Side-chain preferences of a minibinder against an Mth938-like protein

The target was a bacterial Mth938-like domain-containing protein, with the sequence: MERSPRIESVSWGRMEVEGLPAGKDFKLYPGGGREWDWNETGTRHDPGIQPADVQELLDRGATTVVLSKGMEGRLRVDPATLELLRQRDVTVHEAETTEAVRIYNELANNEPADAEPANAAPANSGSGGPRAAKPERVGGLFHSTC

The starting design was a helical minibinder of 70 residues: SYIYRQLRRIRRALRAGVTFEEMFEYDEEYDRLRRAAKATGEETEEIVALFDELNRMFAELYEYFKRLRQ

Predicted complex (target, then binder):
């Protein structure tokens, strides 16, 4: 399973994502991403992001999901989506798009190499409290307008 | 074409001045037209240029309204 792509820039109606053509809306996940077409699932601002919208992120191995609510927070998240993510023990971050991009990139940038305390205690890789070394497998849904 | 005419109508409205809420309504219409053009392959040079121009206009309006609310 490869890294999740970084978001290189965001402005109104335009995102530049590592290794992908520029676009307006994106699904990003471990190993890649693609354009997010709301017509595929029938998503609308209300009730918002649906279980079907996040399923691909889960199928690609995301254990943390960032949900962008649009540049002004007008995109809702359907409660059924949050329930699915909770049942799958997936960490969820919801934010307006600019903040969502920041959160996502921080998580993606701090993947395994930064989260591996093994460099500090090579003989104790399995010792101590809960390991924070499990790689974050971050995915996200991004909507770069309202 | 229908898409071209609607994009020009949106451009005229934005140039004439819109409220913050009207901007969002026009942006949703812009999105529908963009998806329709992609679905039908109706992405002529003129239509693509107009989509780009409108996106810049929306971005400028958004920044303007954002500064007013600071």
């Amino acid at each position: 399973m490869e890294r999740s792509p970084r978001i290189e820039s965001v402005s109104w109606g335009r995102m530049e994502v590592e290794g992908l053509p520029a676009g307006k809306d994106f699904k990003l996940y471990p190993g890649g991403g693609r354009e997010w077409d709301w017509n595929e699932t029938g998503t609308r601002h209300d009730p918002g992001i649906q279980p079907a919208d996040v399923q691909e992120l889960l199928d690609r191995g995301a254990t943390t999901v960032v949900l962008s609510k649009g540049m002004e927070g007008r995109l809702r998240v359907d409660p059924a989506t949050l329930e699915l993510l909770r049942q799958r023990d997936v960490t969820v971050h919801e934010a307006e798009t600019t903040e969502a991009v920041r959160i996502y990139n921080e998580l993606a940038n701090n993947e395994p190499a930064d989260a591996e305390p093994a460099n500090a205690a090579p003989a104790n890789s399995g010792s101590g409290g809960p390991r924070a070394a499990k790689p974050e497998r971050v995915g996200g849904l991004f909507h770069s307008t309202c | 074409s229908y898409i071209y005419r609607q994009l020009r109508r949106i451009r005229r409205a934005l140039r004439a001045g819109v409220t913050f809420e009207e901007m969002f309504e026009y942006d949703e219409e812009y999105d529908r037209l963009r998806r329709a053009a992609k679905a039908t392959g109706e992405e002529t040079e003129e239509i693509v240029a107009l989509f780009d121009e409108l996106n810049r206009m929306f971005a400028e309006l958004y920044e303007y309204f954002k500064r007013l609310r600071q």

The site lay mostly on loops of the target. At one end, the second and third helices of the binder met target residues W12, M71 and C146, together with the charged E72 and R74. Farther along, the second helix ran past a more polar surface that included target K24, E35 and N39. All structures and binding changes described here were computational predictions, not experimental observations. Each step made one substitution in the template, meaning the best design up to that point, and was judged against it.

The first step was N55→V in the binder's third helix, where the asparagine had only grazed target W12 and G13. The substitution was predicted to weaken binding greatly. The variant could not be placed on the target with confidence, and the template was kept. Valine branches at its β-carbon and is a mediocre helix former, but neither that nor the faint contacts of N55 clearly explained so large an effect.

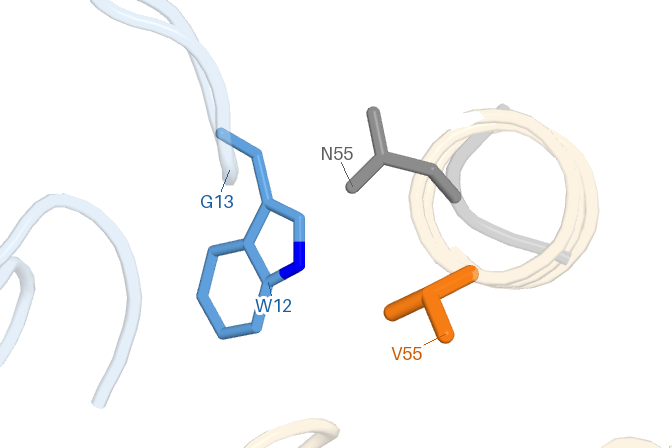
N55→V near target W12 and G13, with the variant laid onto the template's pose, the old side chain in gray, the new one in orange and target residues in blue. These views use one predicted model apiece and draw its polar contacts as dashes; the text follows the consensus of the predictions, so the two can differ.

In the second helix, E28→I replaced a glutamate that lay just within reach of target H45. This was computed to be favorable, and the variant became the template. I28 packed against H45, while elsewhere binder R35 gained a salt bridge to target D25 and binder R32 came near the like-charged target R44. A nonpolar side chain probably covered the histidine ring better than a carboxylate, which is costly to remove from water.

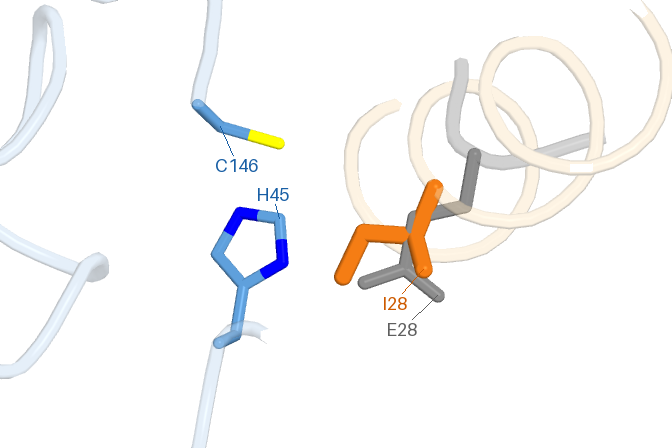
E28→I with target H45 and C146.

The next step, M23→L, altered a second-helix methionine that rested against target W12. Binding was predicted to weaken, so methionine stayed. L23 had no lasting contact with the target. Binder Y30 now reached W12, and binder D31 met target H45 and T145, but binder F20, E21 and F24 lost their contacts with target E72, R74 and C146, respectively. The shorter, branched leucine may have been unable to follow the flexible methionine's path to the tryptophan.

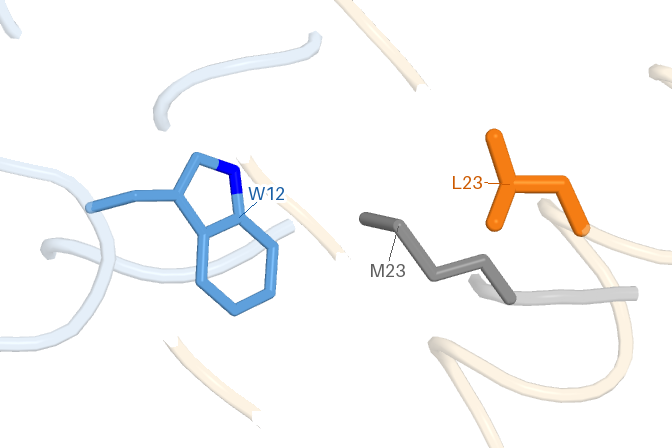
M23→L beside target W12.

Binder Y62, in the third helix, lay against target W12, M71 and E72 and formed a hydrogen bond to E72. The substitution Y62→R was computed to be strongly unfavorable and was not retained. No reliable bound arrangement emerged. Although arginine could in principle pair with E72, it presumably could not replace a ring that fitted among the tryptophan, methionine and glutamate while also offering a hydroxyl group.

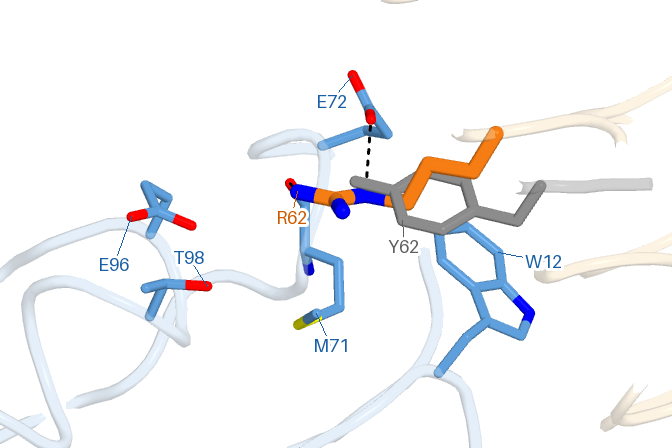
Y62→R with target W12, M71, E72, E96 and T98.

With F24→L, the change fell on a second-helix phenylalanine in contact with target W12, E72, R74 and C146. It was predicted to strengthen binding greatly, and L24 joined I28 in the template. Leucine kept the same partners. Farther along the helix, binder K38 gained a salt bridge to target D37, and binder R35 stopped packing against target N39. The smaller side chain may have let the helix seat more comfortably, though the contacts alone did not account for the size of the gain.

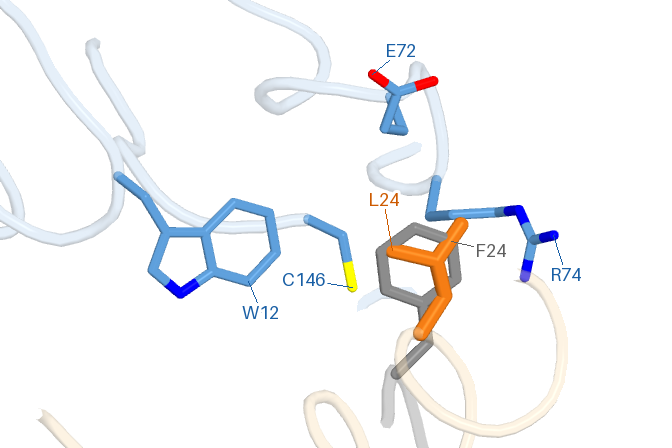
F24→L among target W12, E72, R74 and C146.

The same exchange was then made in the third helix as F58→L, at a residue that leaned on target W12. Predicted binding was essentially unchanged, and the template kept phenylalanine. L58 only brushed the tryptophan, which suggested that close aromatic packing from this position contributed little.

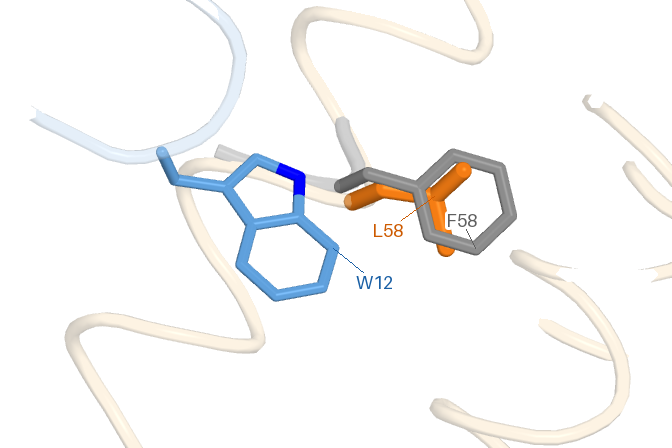
F58→L beside target W12.

The step E25→D shortened a second-helix glutamate that had no consistent partner on the target. The substitution was computed to be favorable and was carried forward with L24 and I28. Binder D25 formed a salt bridge to target R74, and binder D31 gained packing against target H45. Since the charge was the same, geometry was the likely cause: aspartate has fewer rotatable bonds and may have held its carboxylate more steadily beside the arginine.

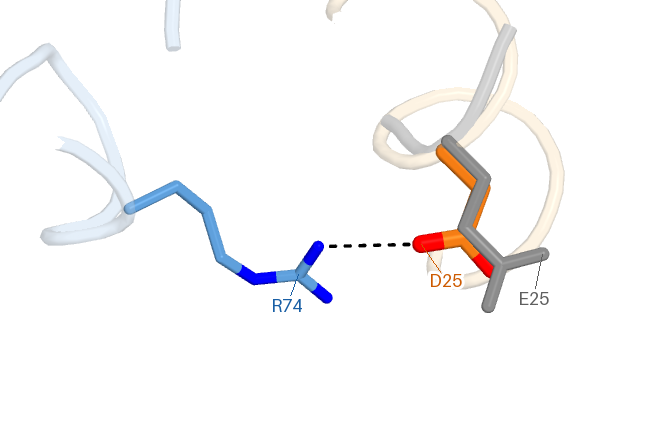
Binder E25→D with target R74.

Toward the end of the second helix, binder R35 formed a salt bridge with target D25, packed against target W38 and made a backbone hydrogen bond to target N39, while lying near the positive target K24. R35→V was predicted to weaken binding and was set aside. Valine preserved only the backbone bond. Binder K38 also lost its bridge to target D37, although binder D27 and D31 gained hydrogen bonds to target T145 and H143. The cost probably came from giving up the arginine's reach, packing and charge together, perhaps compounded by valine's lower helix propensity.

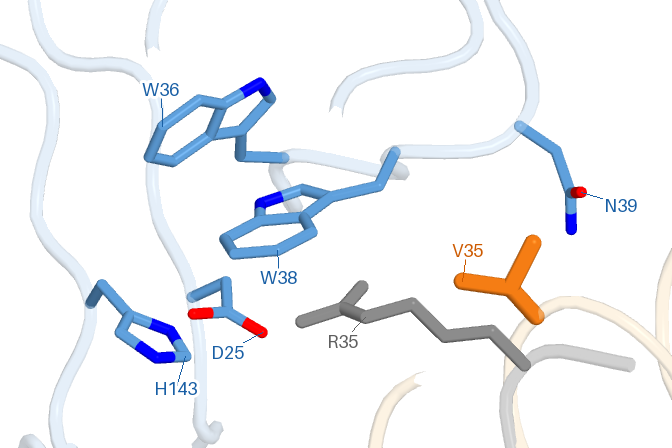
Binder R35→V with target D25, W36, W38, N39 and H143.

One turn earlier in that helix, D31→G removed a side chain that paired with target K24 and lay against target H45. This was computed to be highly unfavorable, leaving the template as it was. Glycine scarcely reached the lysine, and the binder shifted on the target. Binder D27 took over the bridge to K24, binder L24 left target W12 and met H45, binder F20 moved from target E72 to R74, and binder E21 lost its bridge to R74. The aspartate appeared to hold the helix in register, although glycine's flexibility could also have loosened the helix itself.

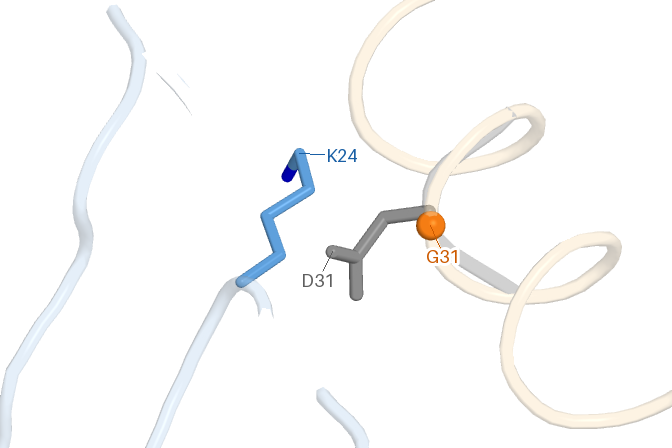
D31→G near target K24, with the template binder laid onto the variant's pose.

The substitution K38→H involved a second-helix lysine that made salt bridges to target E35 and D37. It was computed to be roughly neutral and was not adopted. Histidine made only glancing contact with target D37 and N39. The lost bridges were probably worth little, as is common for charge pairs that remain exposed to water.

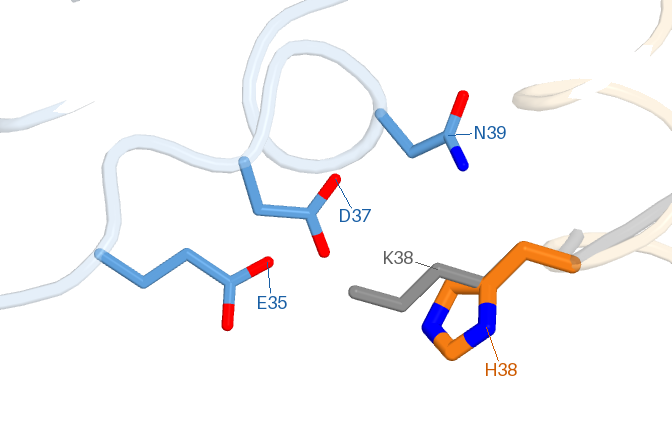
Binder K38→H with target E35, D37 and N39.

Binder R32, also in the second helix, lay against target R44 despite their shared positive charge. Reversing that charge with R32→E left predicted binding about the same, and arginine remained. The glutamate hardly met R44 and formed no salt bridge. Elsewhere, binder D31 lost its packing against target H45, and binder R35 drew away from both target K24 and D25. Any relief of repulsion may have been offset by these changes, or may have been small to begin with.

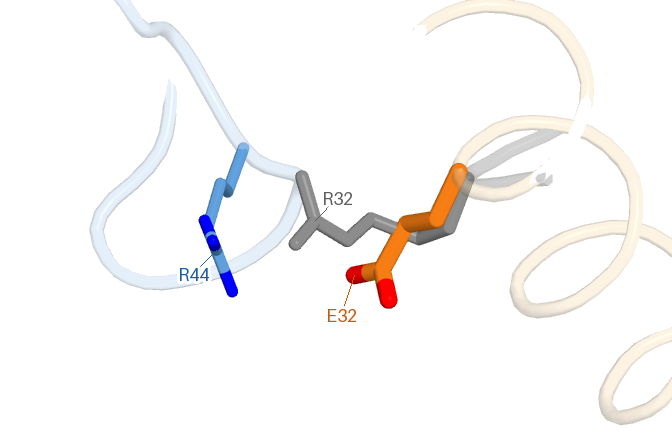
R32→E beside target R44.

In the following step, A39→Q lengthened a second-helix alanine that made marginal contact with target N39. No appreciable change in binding was predicted, so the template stood. Glutamine did pack against the asparagine, but a flexible polar contact at the rim of the site plausibly gained no more than it cost in mobility and hydration.

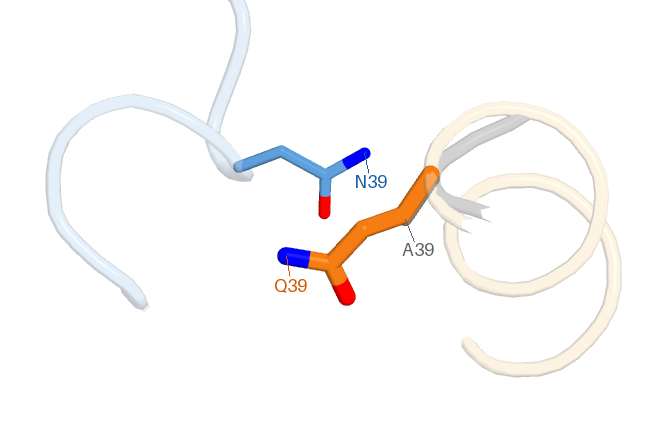
Binder A39→Q beside target N39.

The series returned to the binder arginine that lay against target R44, this time with the uncharged replacement R32→Q. The computed effect was negligible, and the variant was not taken up. Q32 had no persistent target contact, while binder R34 gained packing against target K24. Removing both the repulsion and the packing between the arginines seemed to have little net consequence.

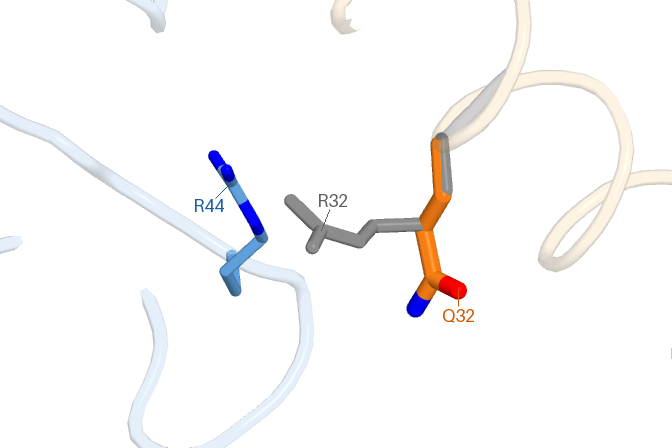
R32→Q beside target R44.

In the third helix, A59→F put a large ring in place of an alanine that, in this template, only skimmed target W12. The substitution was computed to be unfavorable, and alanine was retained. F59 packed against W12, and binder D31 lost its contact with target H45. That loss had been tolerated with R32→E, so a likelier cause was crowding around a tryptophan already flanked by other binder side chains. An added contact thus did not guarantee a better design.

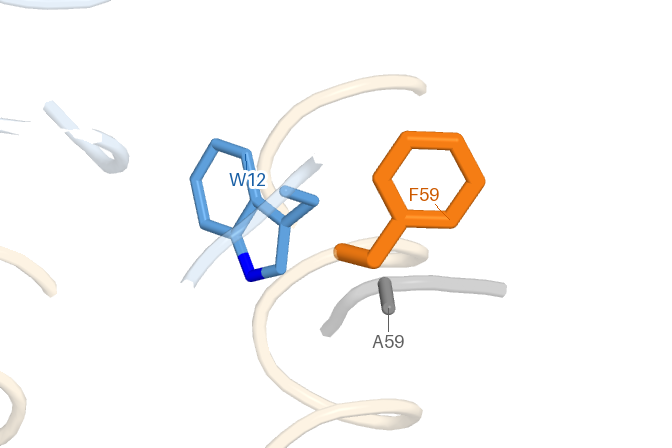
A59→F beside target W12.

The step R32→V placed a short nonpolar residue where the binder's arginine met target R44. Binding was predicted to remain much as before, and the template was unchanged. Valine touched R44 only lightly. With positive, negative, neutral polar and nonpolar side chains all faring alike, binder position 32 appeared to have little influence on the interface.

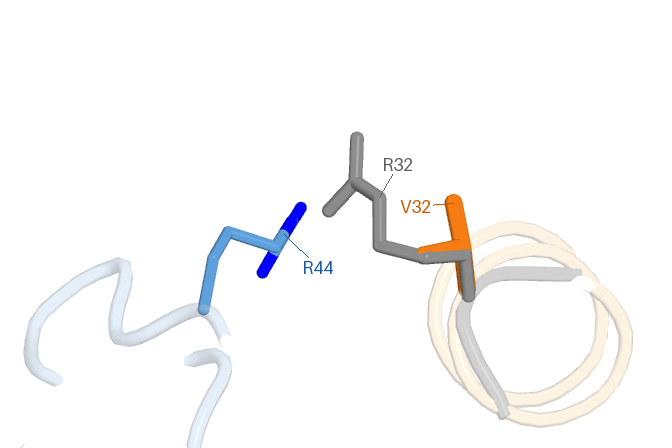
R32→V beside target R44.

Near the binder's C-terminus, R69→S replaced a third-helix arginine that formed a salt bridge with target E72. It was predicted to weaken binding severely and was discarded. The variant had no dependable placement on the target. Serine lacks both the length and the charge for that bridge, which may have secured the end of the helix against the same glutamate that binder F20 and Y62 contacted.

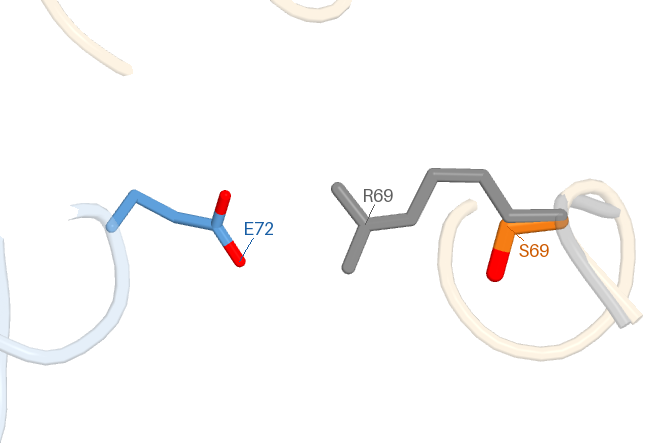
R69→S near target E72, with the variant laid onto the template's pose.

The best design overall carried F24→L, E25→D and E28→I. It was predicted to bind far more strongly than the starting design, and its interface was modelled with confidence.

Its sequence was: SYIYRQLRRIRRALRAGVTFEEMLDYDIEYDRLRRAAKATGEETEEIVALFDELNRMFAELYEYFKRLRQ

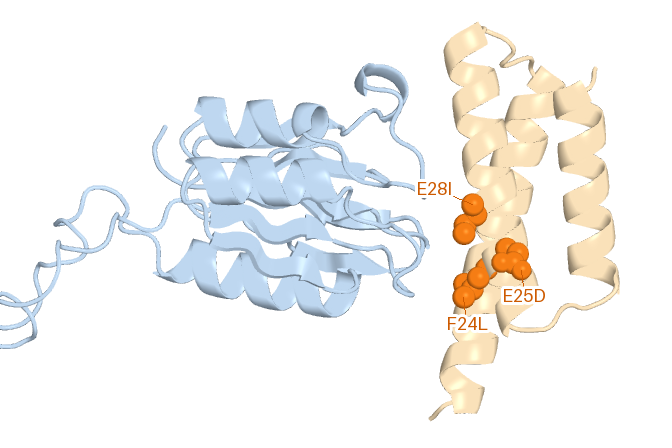
The final complex, with the target in pale blue, the binder in pale orange and the side chains that differ from the start as orange spheres.

Taken together, the predictions favored a binder whose second helix presented aliphatic side chains to the target's loops: leucine at position 24 against target W12, E72, R74 and C146, and isoleucine at 28 against target H45, R74 and C146. Around target W12 they preferred methionine to leucine at binder position 23, and strongly preferred tyrosine to arginine at 62. The favored charges complemented the target, with binder D25 joining E21 at target R74, binder D31 facing target K24, binder R69 facing target E72, and the long binder R35 reaching target D25 and W38.

Binder positions 32, 38, 39 and 58 tolerated the replacements tried, without predicted benefit. The changes to avoid, on these predictions, were cutting back the charged side chains at binder positions 31, 35 and 69, giving up the ring at 62, adding a bulky ring at 59, and placing valine at 55.